Mutating a minibinder against a hydrogenase maturation protease

The starting design is an 82-residue minibinder that lays two helices against a largely helical patch of a hydrogenase maturation protease from Bacteroidota.

Target sequence: MLSPLSKLLNNPPGEILFVGIGNILRSDDGVGVYISNHIRPSEFISSLTVETSIENYIGKINKSDPGILILIDCVDFGQKPGYIELVPADKLTDLTFHTHNISLKKISELFNMPVLILGIQPVNTSFGEELTPVIKKTASIVLNLINKG

Starting binder sequence: DDDDDDDEEDKKYKKELLKIIKKIVKKIAKTDLDEDLELFFNKILLAFAIFIDDVDDDMEDQYEIIKEALEGVMEEVEELDQ

Co-folded model of the target and the binder:
């Protein structure tokens, strides 16, 4: 499932901006924030951690004008925990939990560049400040791929 | 059925209004606005996008009212660009 991300990293369409979305007080719902906080910037890679407030960053993101926007968030795919998929935002169904009061599909319509969702299936999103071992392993795999440069 | 025909027409109107919203978002990104004004306008446009998607009534009647409101937002952004 990470082959599309690897292809993108090898042939970037300009800057890739990774955006970390999630609630760090809700166990695996913090995975997007964890990943964005551990991305090392490089020539074509940058990151922004927005937690639960992505709507406050529409202007900042559009003015920075990256070639592509990748939103990292916890998504219910109906798959086993740790499942990960890179999905175009305009093809996202209503299967995404409203973890932040606003649908990612809806807010993605206000960004001026192509938007992909890097979705990660959680073990749980109960109260808690730590990722489960399964999701922490998934995050490490993603980070090894992104930071490989 | 009349319900199916209304859904297709409403979808067309909603698509046109979203197009206007995206045009304004692009104008804001190219305008040197104060950060607080930029945030304000983008949040208003997001609120419009959410509202438009939630309209269940005959969209034809709402279309002109919403379009005029959005054009007013565009005019305000254009005034601040000068």
């Amino acid at each position: 499932m990470l082959s599309p991300l690897s292809k993108l990293l090898n042939n970037p369409p300009g800057e890739i901006l990774f955006v970390g979305i999630g609630n760090i007080l809700r166990s695996d719902d913090g995975v997007g924030v964890y990943i964005s906080n551990h991305i090392r910037p490089s020539e074509f890679i940058s990151s922004l951690t927005v937690e639960t407030s992505i709507e406050n960053y529409i202007g900042k993101i559009n003015k920075s004008d990256p070639g592509i926007l990748i939103l990292i968030d916890c998504v219910d795919f109906g798959q086993k925990p740790g499942y990960i998929e890179l999905v175009p935002a305009d093809k996202l169904t209503d299967l995404t939990f409203h973890t932040h009061n606003i649908s990612l599909k809806k807010i993605s319509e206000l960004f001026n560049m192509p938007v992909l969702i890097l979705g990660i299936q959680p073990v749980n999103t109960s109260f808690g400040e730590e990722l489960t071992p399964v999701i922490k392993k998934t995050a490490s795999i993603v980070l090894n791929l992104i930071n490989k440069g | 059925d009349d319900d199916d025909d209304d859904d297709e027409e409403d979808k067309k109107y909603k698509k046109e209004l979203l197009k206007i919203i995206k045009k304004i978002v692009k104008k804001i990104a190219k305008t040197d606005l104060d950060e607080d004004l930029e945030l304000f306008f983008n949040k208003i446009l997001l609120a419009f996008a959410i509202f438009i998607d939630d309209v269940d009534d005959d969209m034809e009647d709402q279309y002109e009212i919403i379009k005029e409101a959005l054009e007013g937002v565009m005019e305000e952004v254009e005034e601040l660009d000068q």

From the binder's first helix, Leu18 and Lys22 rest on target Glu109, Ile21 and Val25 on Leu110, and Ala29 on Asn62. In the following loop, the Thr31 backbone hydrogen-bonds to target Lys63. From the second helix, Leu39 and Lys43 meet target Asn56, Asn42 meets Ile58, and Leu46 covers Ile107 and Leu110, while Glu38 and Asp53 form salt bridges with Lys63 and Lys106, respectively. All structures and binding effects here come from calculation, not experiment.

Each candidate is made from, and compared with, the template, meaning the best design so far.

1. Does L39N weaken or strengthen binding to the target? Prediction: Neither; it holds about steady. Binder Leu39 lies against target Asn56, which the new asparagine only grazes, so a snug hydrophobic contact seems dispensable here. The template keeps leucine.

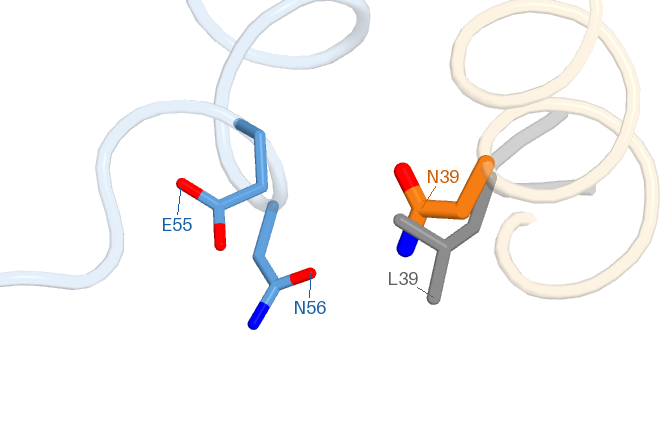
L39N beside target Glu55 and Asn56, with the old side chain gray, the new one orange and target residues blue. Only one of the repeated predictions is pictured each time, with dashes for its possible hydrogen bonds; the text counts only contacts that most of the models share.

2. How would you characterise the binding outcome of V25E? Prediction: Severely impaired binding. Binder Val25 sits on target Leu110, whereas the glutamate variant has no reliable placement on the target. Burying a charge against leucine is probably too costly.

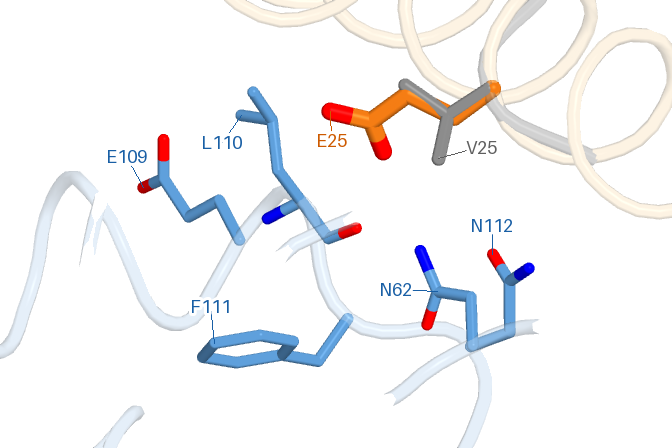
V25E laid onto the template's pose, with target Asn62, Glu109, Leu110, Phe111 and Asn112.

3. Should we expect K22G with K43E to leave binding intact, or change it? Prediction: Change it, much for the worse. In the template, Lys22 leans on target Glu109 and Lys43 hydrogen-bonds to target Asn56; without them, no convincing complex emerges. Glycine may loosen the first helix, and glutamate cannot donate a hydrogen bond as lysine does, but the two effects cannot be separated.

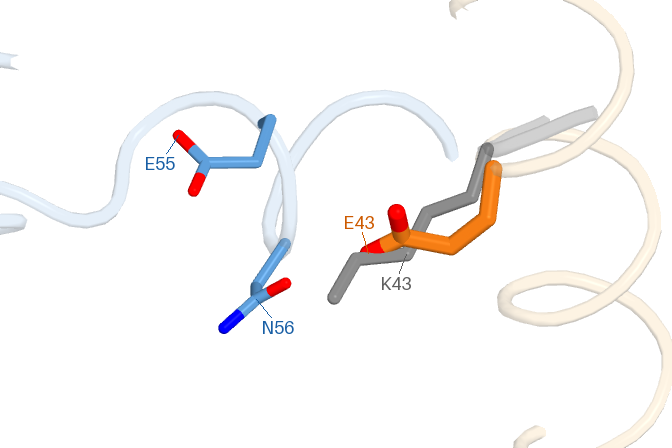
K43E laid onto the template's pose, near target Glu55 and Asn56.

4. Does N42A weaken or strengthen binding? Prediction: Weakens it greatly. Binder Asn42 touches target Ile58 from the second helix, and with alanine the binding mode becomes uncertain. A methyl group may leave too much of this space unfilled.

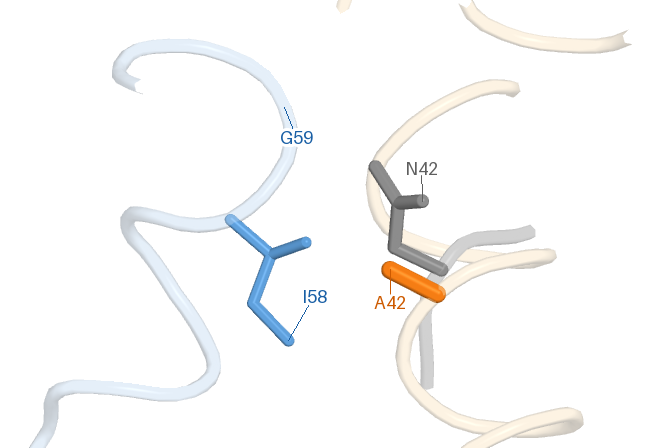
N42A with target Ile58 and Gly59.

5. What is the binding outcome of V25I with E38T? Prediction: Impaired binding. Binder Ile25 still meets target Leu110. Thr38 keeps glutamate's contacts with target Gly59 and Lys63, but a hydrogen bond replaces the salt bridge, and the binder's Leu33 backbone also bonds to Lys63. Losing the charge pair is a plausible cost, though the bulkier isoleucine may contribute.

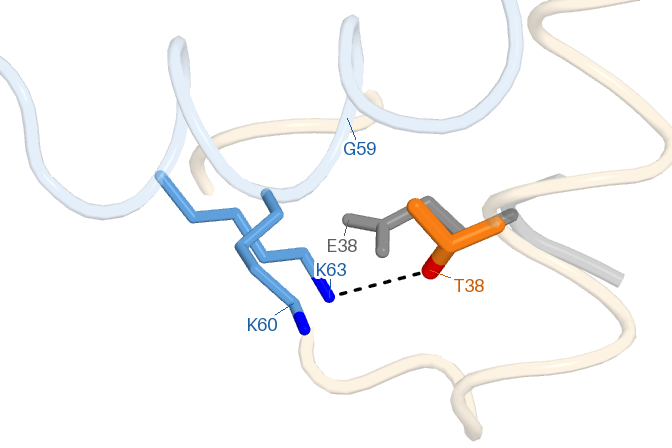
E38T with target Gly59, Lys60 and Lys63.

6. Should N42K leave binding intact, or change it? Prediction: Change it, sharply for the worse. With lysine replacing the asparagine beside target Ile58, the binder cannot be placed with confidence. A positive charge may be unwelcome against a target helix that already carries Lys60 and Lys63.

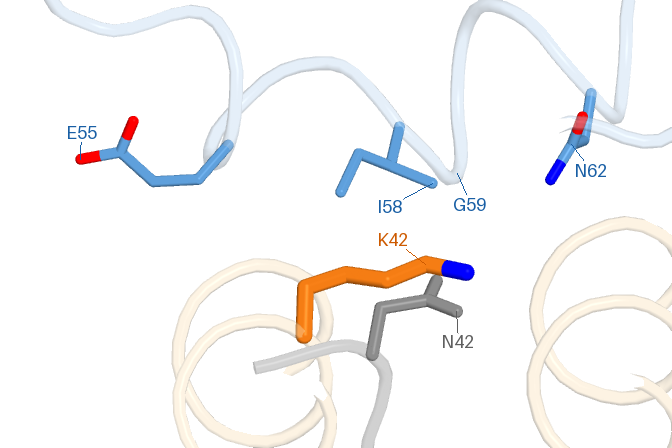
N42K with target Glu55, Ile58, Gly59 and Asn62.

7. Do L18M and E38K together weaken or strengthen binding? Prediction: They weaken it greatly. The template's Leu18 rests on target Glu109 and its Glu38 pairs with target Lys63, but this candidate finds no dependable fit. Repulsion between lysines is a likely cause, although this pair does not isolate either mutation.

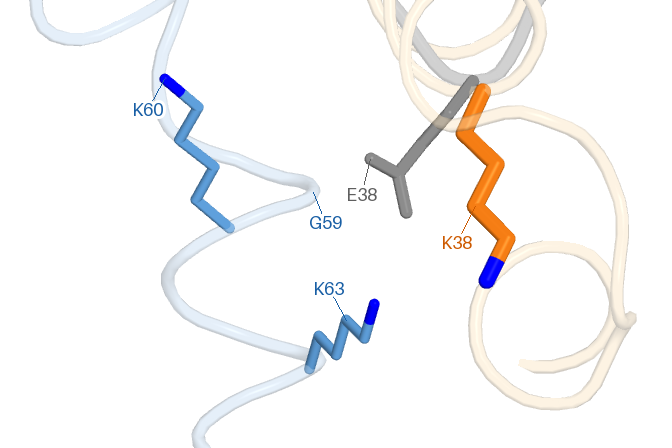
E38K with target Gly59, Lys60 and Lys63.

8. How would you characterise binding after N42D? Prediction: Impaired. Binder Asp42 preserves the contact with target Ile58 and adds a hydrogen bond to the Gly59 backbone, so contacts alone do not explain the loss. Stripping water from a carboxylate may cost more than that bond returns.

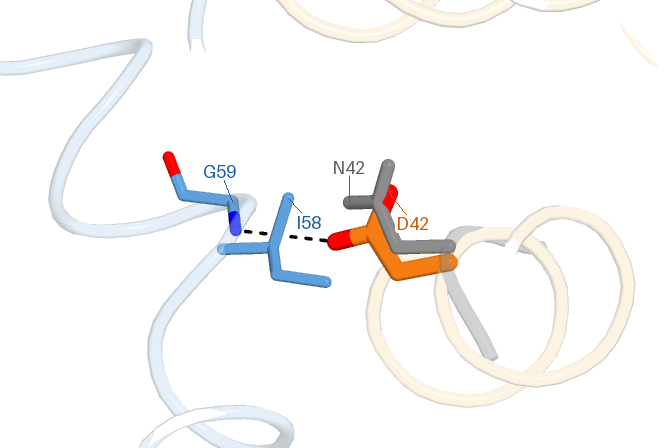
N42D with target Ile58 and Gly59.

9. Should we expect A29H to preserve binding, or change it? Prediction: Change it, much for the worse. Binder Ala29, near the end of the first helix, sits against target Asn62, and histidine leaves the complex poorly defined. Its rigid, polar ring may fit badly there.

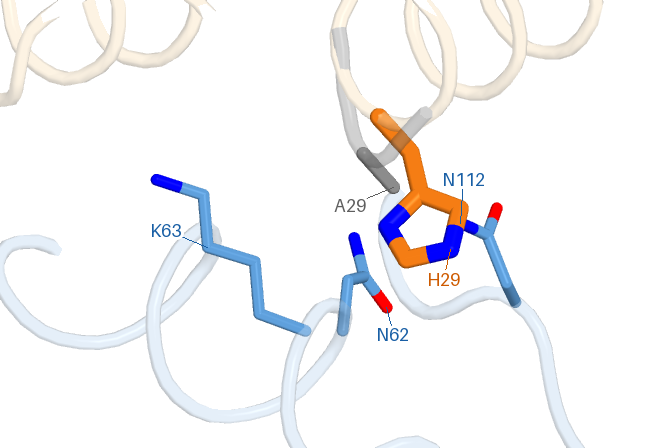
A29H with target Asn62, Lys63 and Asn112.

10. Does A49V weaken or strengthen binding? Prediction: Strengthens it. On the binder's second helix, Ala49 only brushes target Lys106 and Leu110, whereas valine presses against both and against Glu109. Binder Lys22 also trades simple packing on Glu109 for a salt bridge and a hydrogen bond to its backbone. The added methyl groups appear to fill a gap, and A49V enters the template.

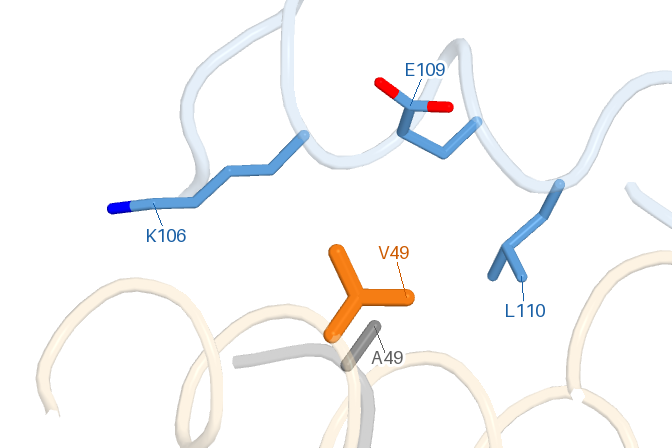
A49V with target Lys106, Glu109 and Leu110.

11. What is the binding outcome of E38K alone? Prediction: Severely impaired binding. Binder Glu38 pairs with target Lys63, and reversing its charge leaves no trustworthy bound arrangement. This mutation is therefore damaging without L18M, probably because attraction becomes repulsion.

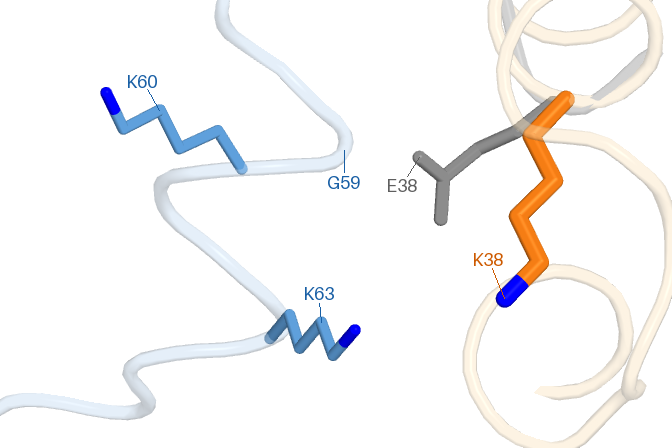
E38K beside target Gly59, Lys60 and Lys63.

12. Should L39A leave binding intact, or change it? Prediction: Change it, for the worse. Binder Leu39 reaches target Asn56, while alanine makes no lasting contact with the target. Since asparagine is tolerated in candidate 1, reach may matter more here than hydrophobicity.

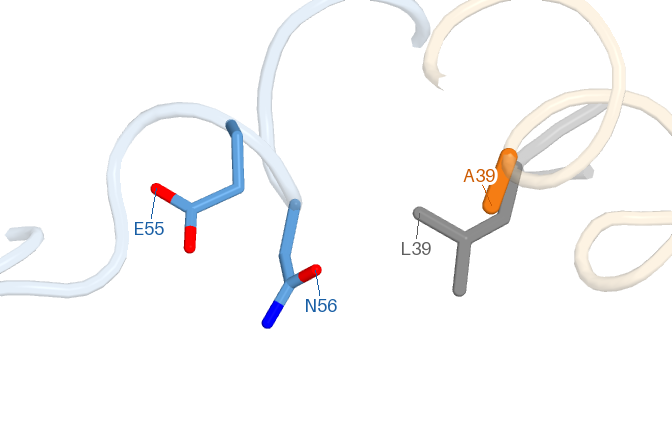
L39A with target Glu55 and Asn56.

13. Do L39I and N42Y together weaken or strengthen binding? Prediction: They strengthen it. Binder Ile39 maintains the contact with target Asn56. Tyr42 keeps target Ile58, extends over Gly59 and hydrogen-bonds to Asn62. Some packing is lost, between binder Glu38 and target Lys63 and between binder Val49 and target Glu109 and Leu110. An uncharged ring plausibly suits the open surface over a glycine, but neither mutation is tested alone. Both enter the template.

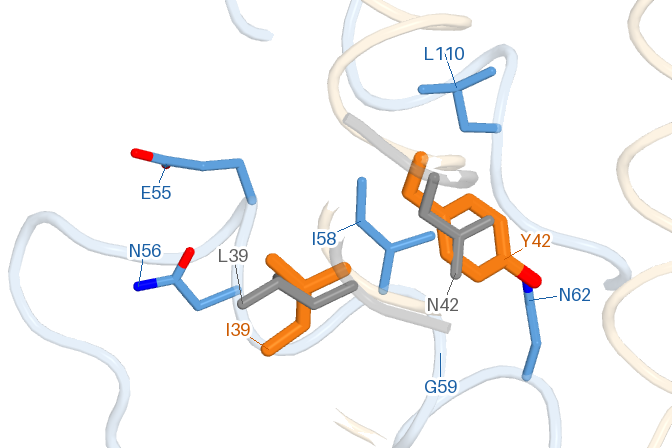
N42Y and L39I with target Glu55, Asn56, Ile58, Gly59, Asn62 and Leu110.

14. How would you characterise binding after V25A? Prediction: Essentially unchanged. Binder Val25 rests on target Leu110, while alanine only skims Asn62, Leu110 and Asn112. Binder Leu45 now settles on Leu110 and Glu38 on Lys63, perhaps compensating. Position 25 seems to tolerate shrinking far better than a negative charge. The template keeps valine.

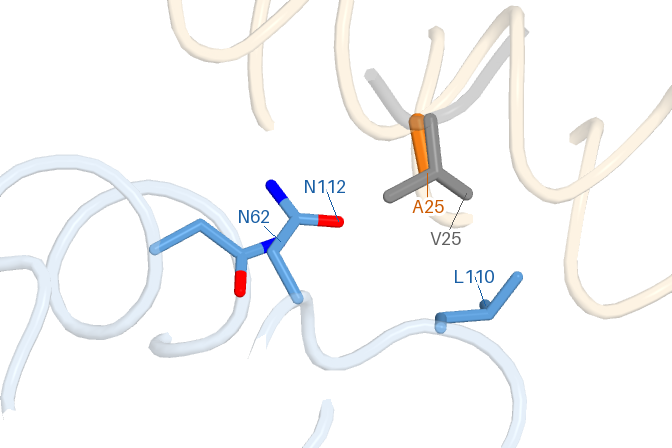
V25A with target Asn62, Leu110 and Asn112.

15. Should we expect A29I to preserve binding, or change it? Prediction: Change it, for the better. In the current template, Ala29 scarcely reaches target Asn62, Lys63 and Asn112. Isoleucine fits against both asparagines, and binder Leu45 gains contact with target Leu110. Given histidine's result on an earlier template, shape and aliphatic character probably count beyond bulk alone. A29I is carried forward.

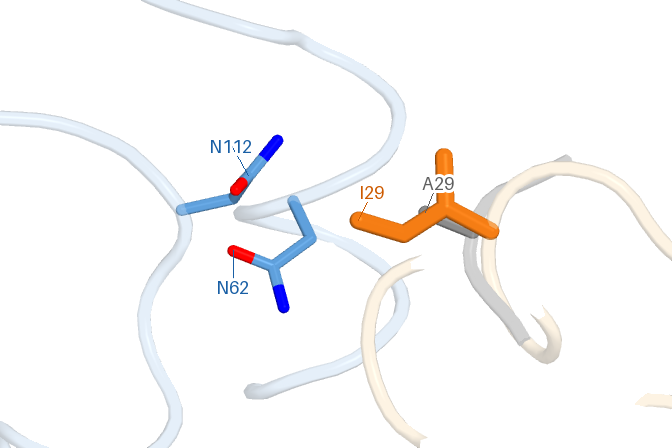
A29I with target Asn62 and Asn112.

16. Does V49Q weaken or strengthen binding? Prediction: Weakens it. In this template, Val49 lies against target Lys106 and Glu109. Glutamine hydrogen-bonds to the Lys106 backbone and to Glu109, and touches Leu110. Binder Leu18 gains contact with Glu109, but Lys22 loses its salt bridge and hydrogen bond there. The new polar contacts apparently do not repay those they displace, so valine stays.

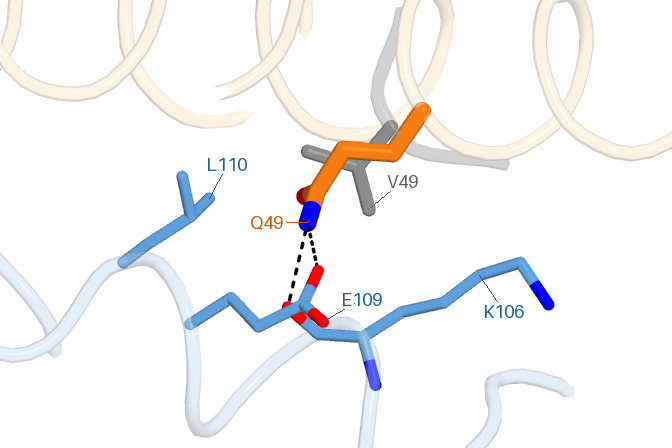
V49Q with target Lys106, Glu109 and Leu110.

The best design overall is candidate 15, carrying A29I, L39I, N42Y and A49V. Its predicted binding is far better than the starting design's, and its interface is modelled with confidence.

Final binder sequence: DDDDDDDEEDKKYKKELLKIIKKIVKKIIKTDLDEDLEIFFYKILLAFVIFIDDVDDDMEDQYEIIKEALEGVMEEVEELDQ

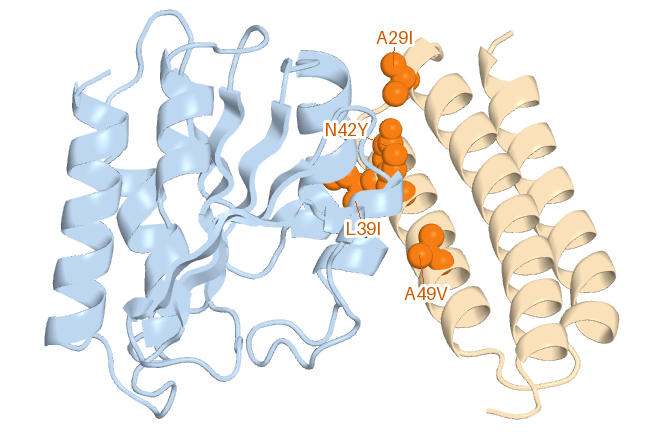
The whole final complex, with the target pale blue, the binder pale orange and side chains that differ from the start as orange spheres.

Against this target, the predictions favor a nonpolar centre. Binder Val25, Leu45 and Leu46 gather around target Leu110, with Leu46 also reaching Ile102 and Ile107. Beside them, branched aliphatic side chains do best among those tried: isoleucine at binder position 29 against target Asn62 and Asn112, and valine at 49 against Lys106 and Glu109. Tyrosine at 42 and isoleucine at 39 are favored as a pair, the ring covering target Ile58 and Gly59 and bonding to Asn62, while Ile39 joins binder Lys43 at target Asn56.

Around that centre, the favored design matches charges: binder Glu38 with target Lys63, Lys22 with Glu109, and Asp53 with Lys106. Binder Ile50 also rests on Lys106, and the untested Asp53 lies near the like charge of target Asp94.

The predictions argue against lysine at binder position 38, glutamate at 25, histidine at 29, alanine at 39, glutamine at 49, and alanine or either charge at 42. They also caution against trusting an added hydrogen bond when it may bury a charge or cost a salt bridge.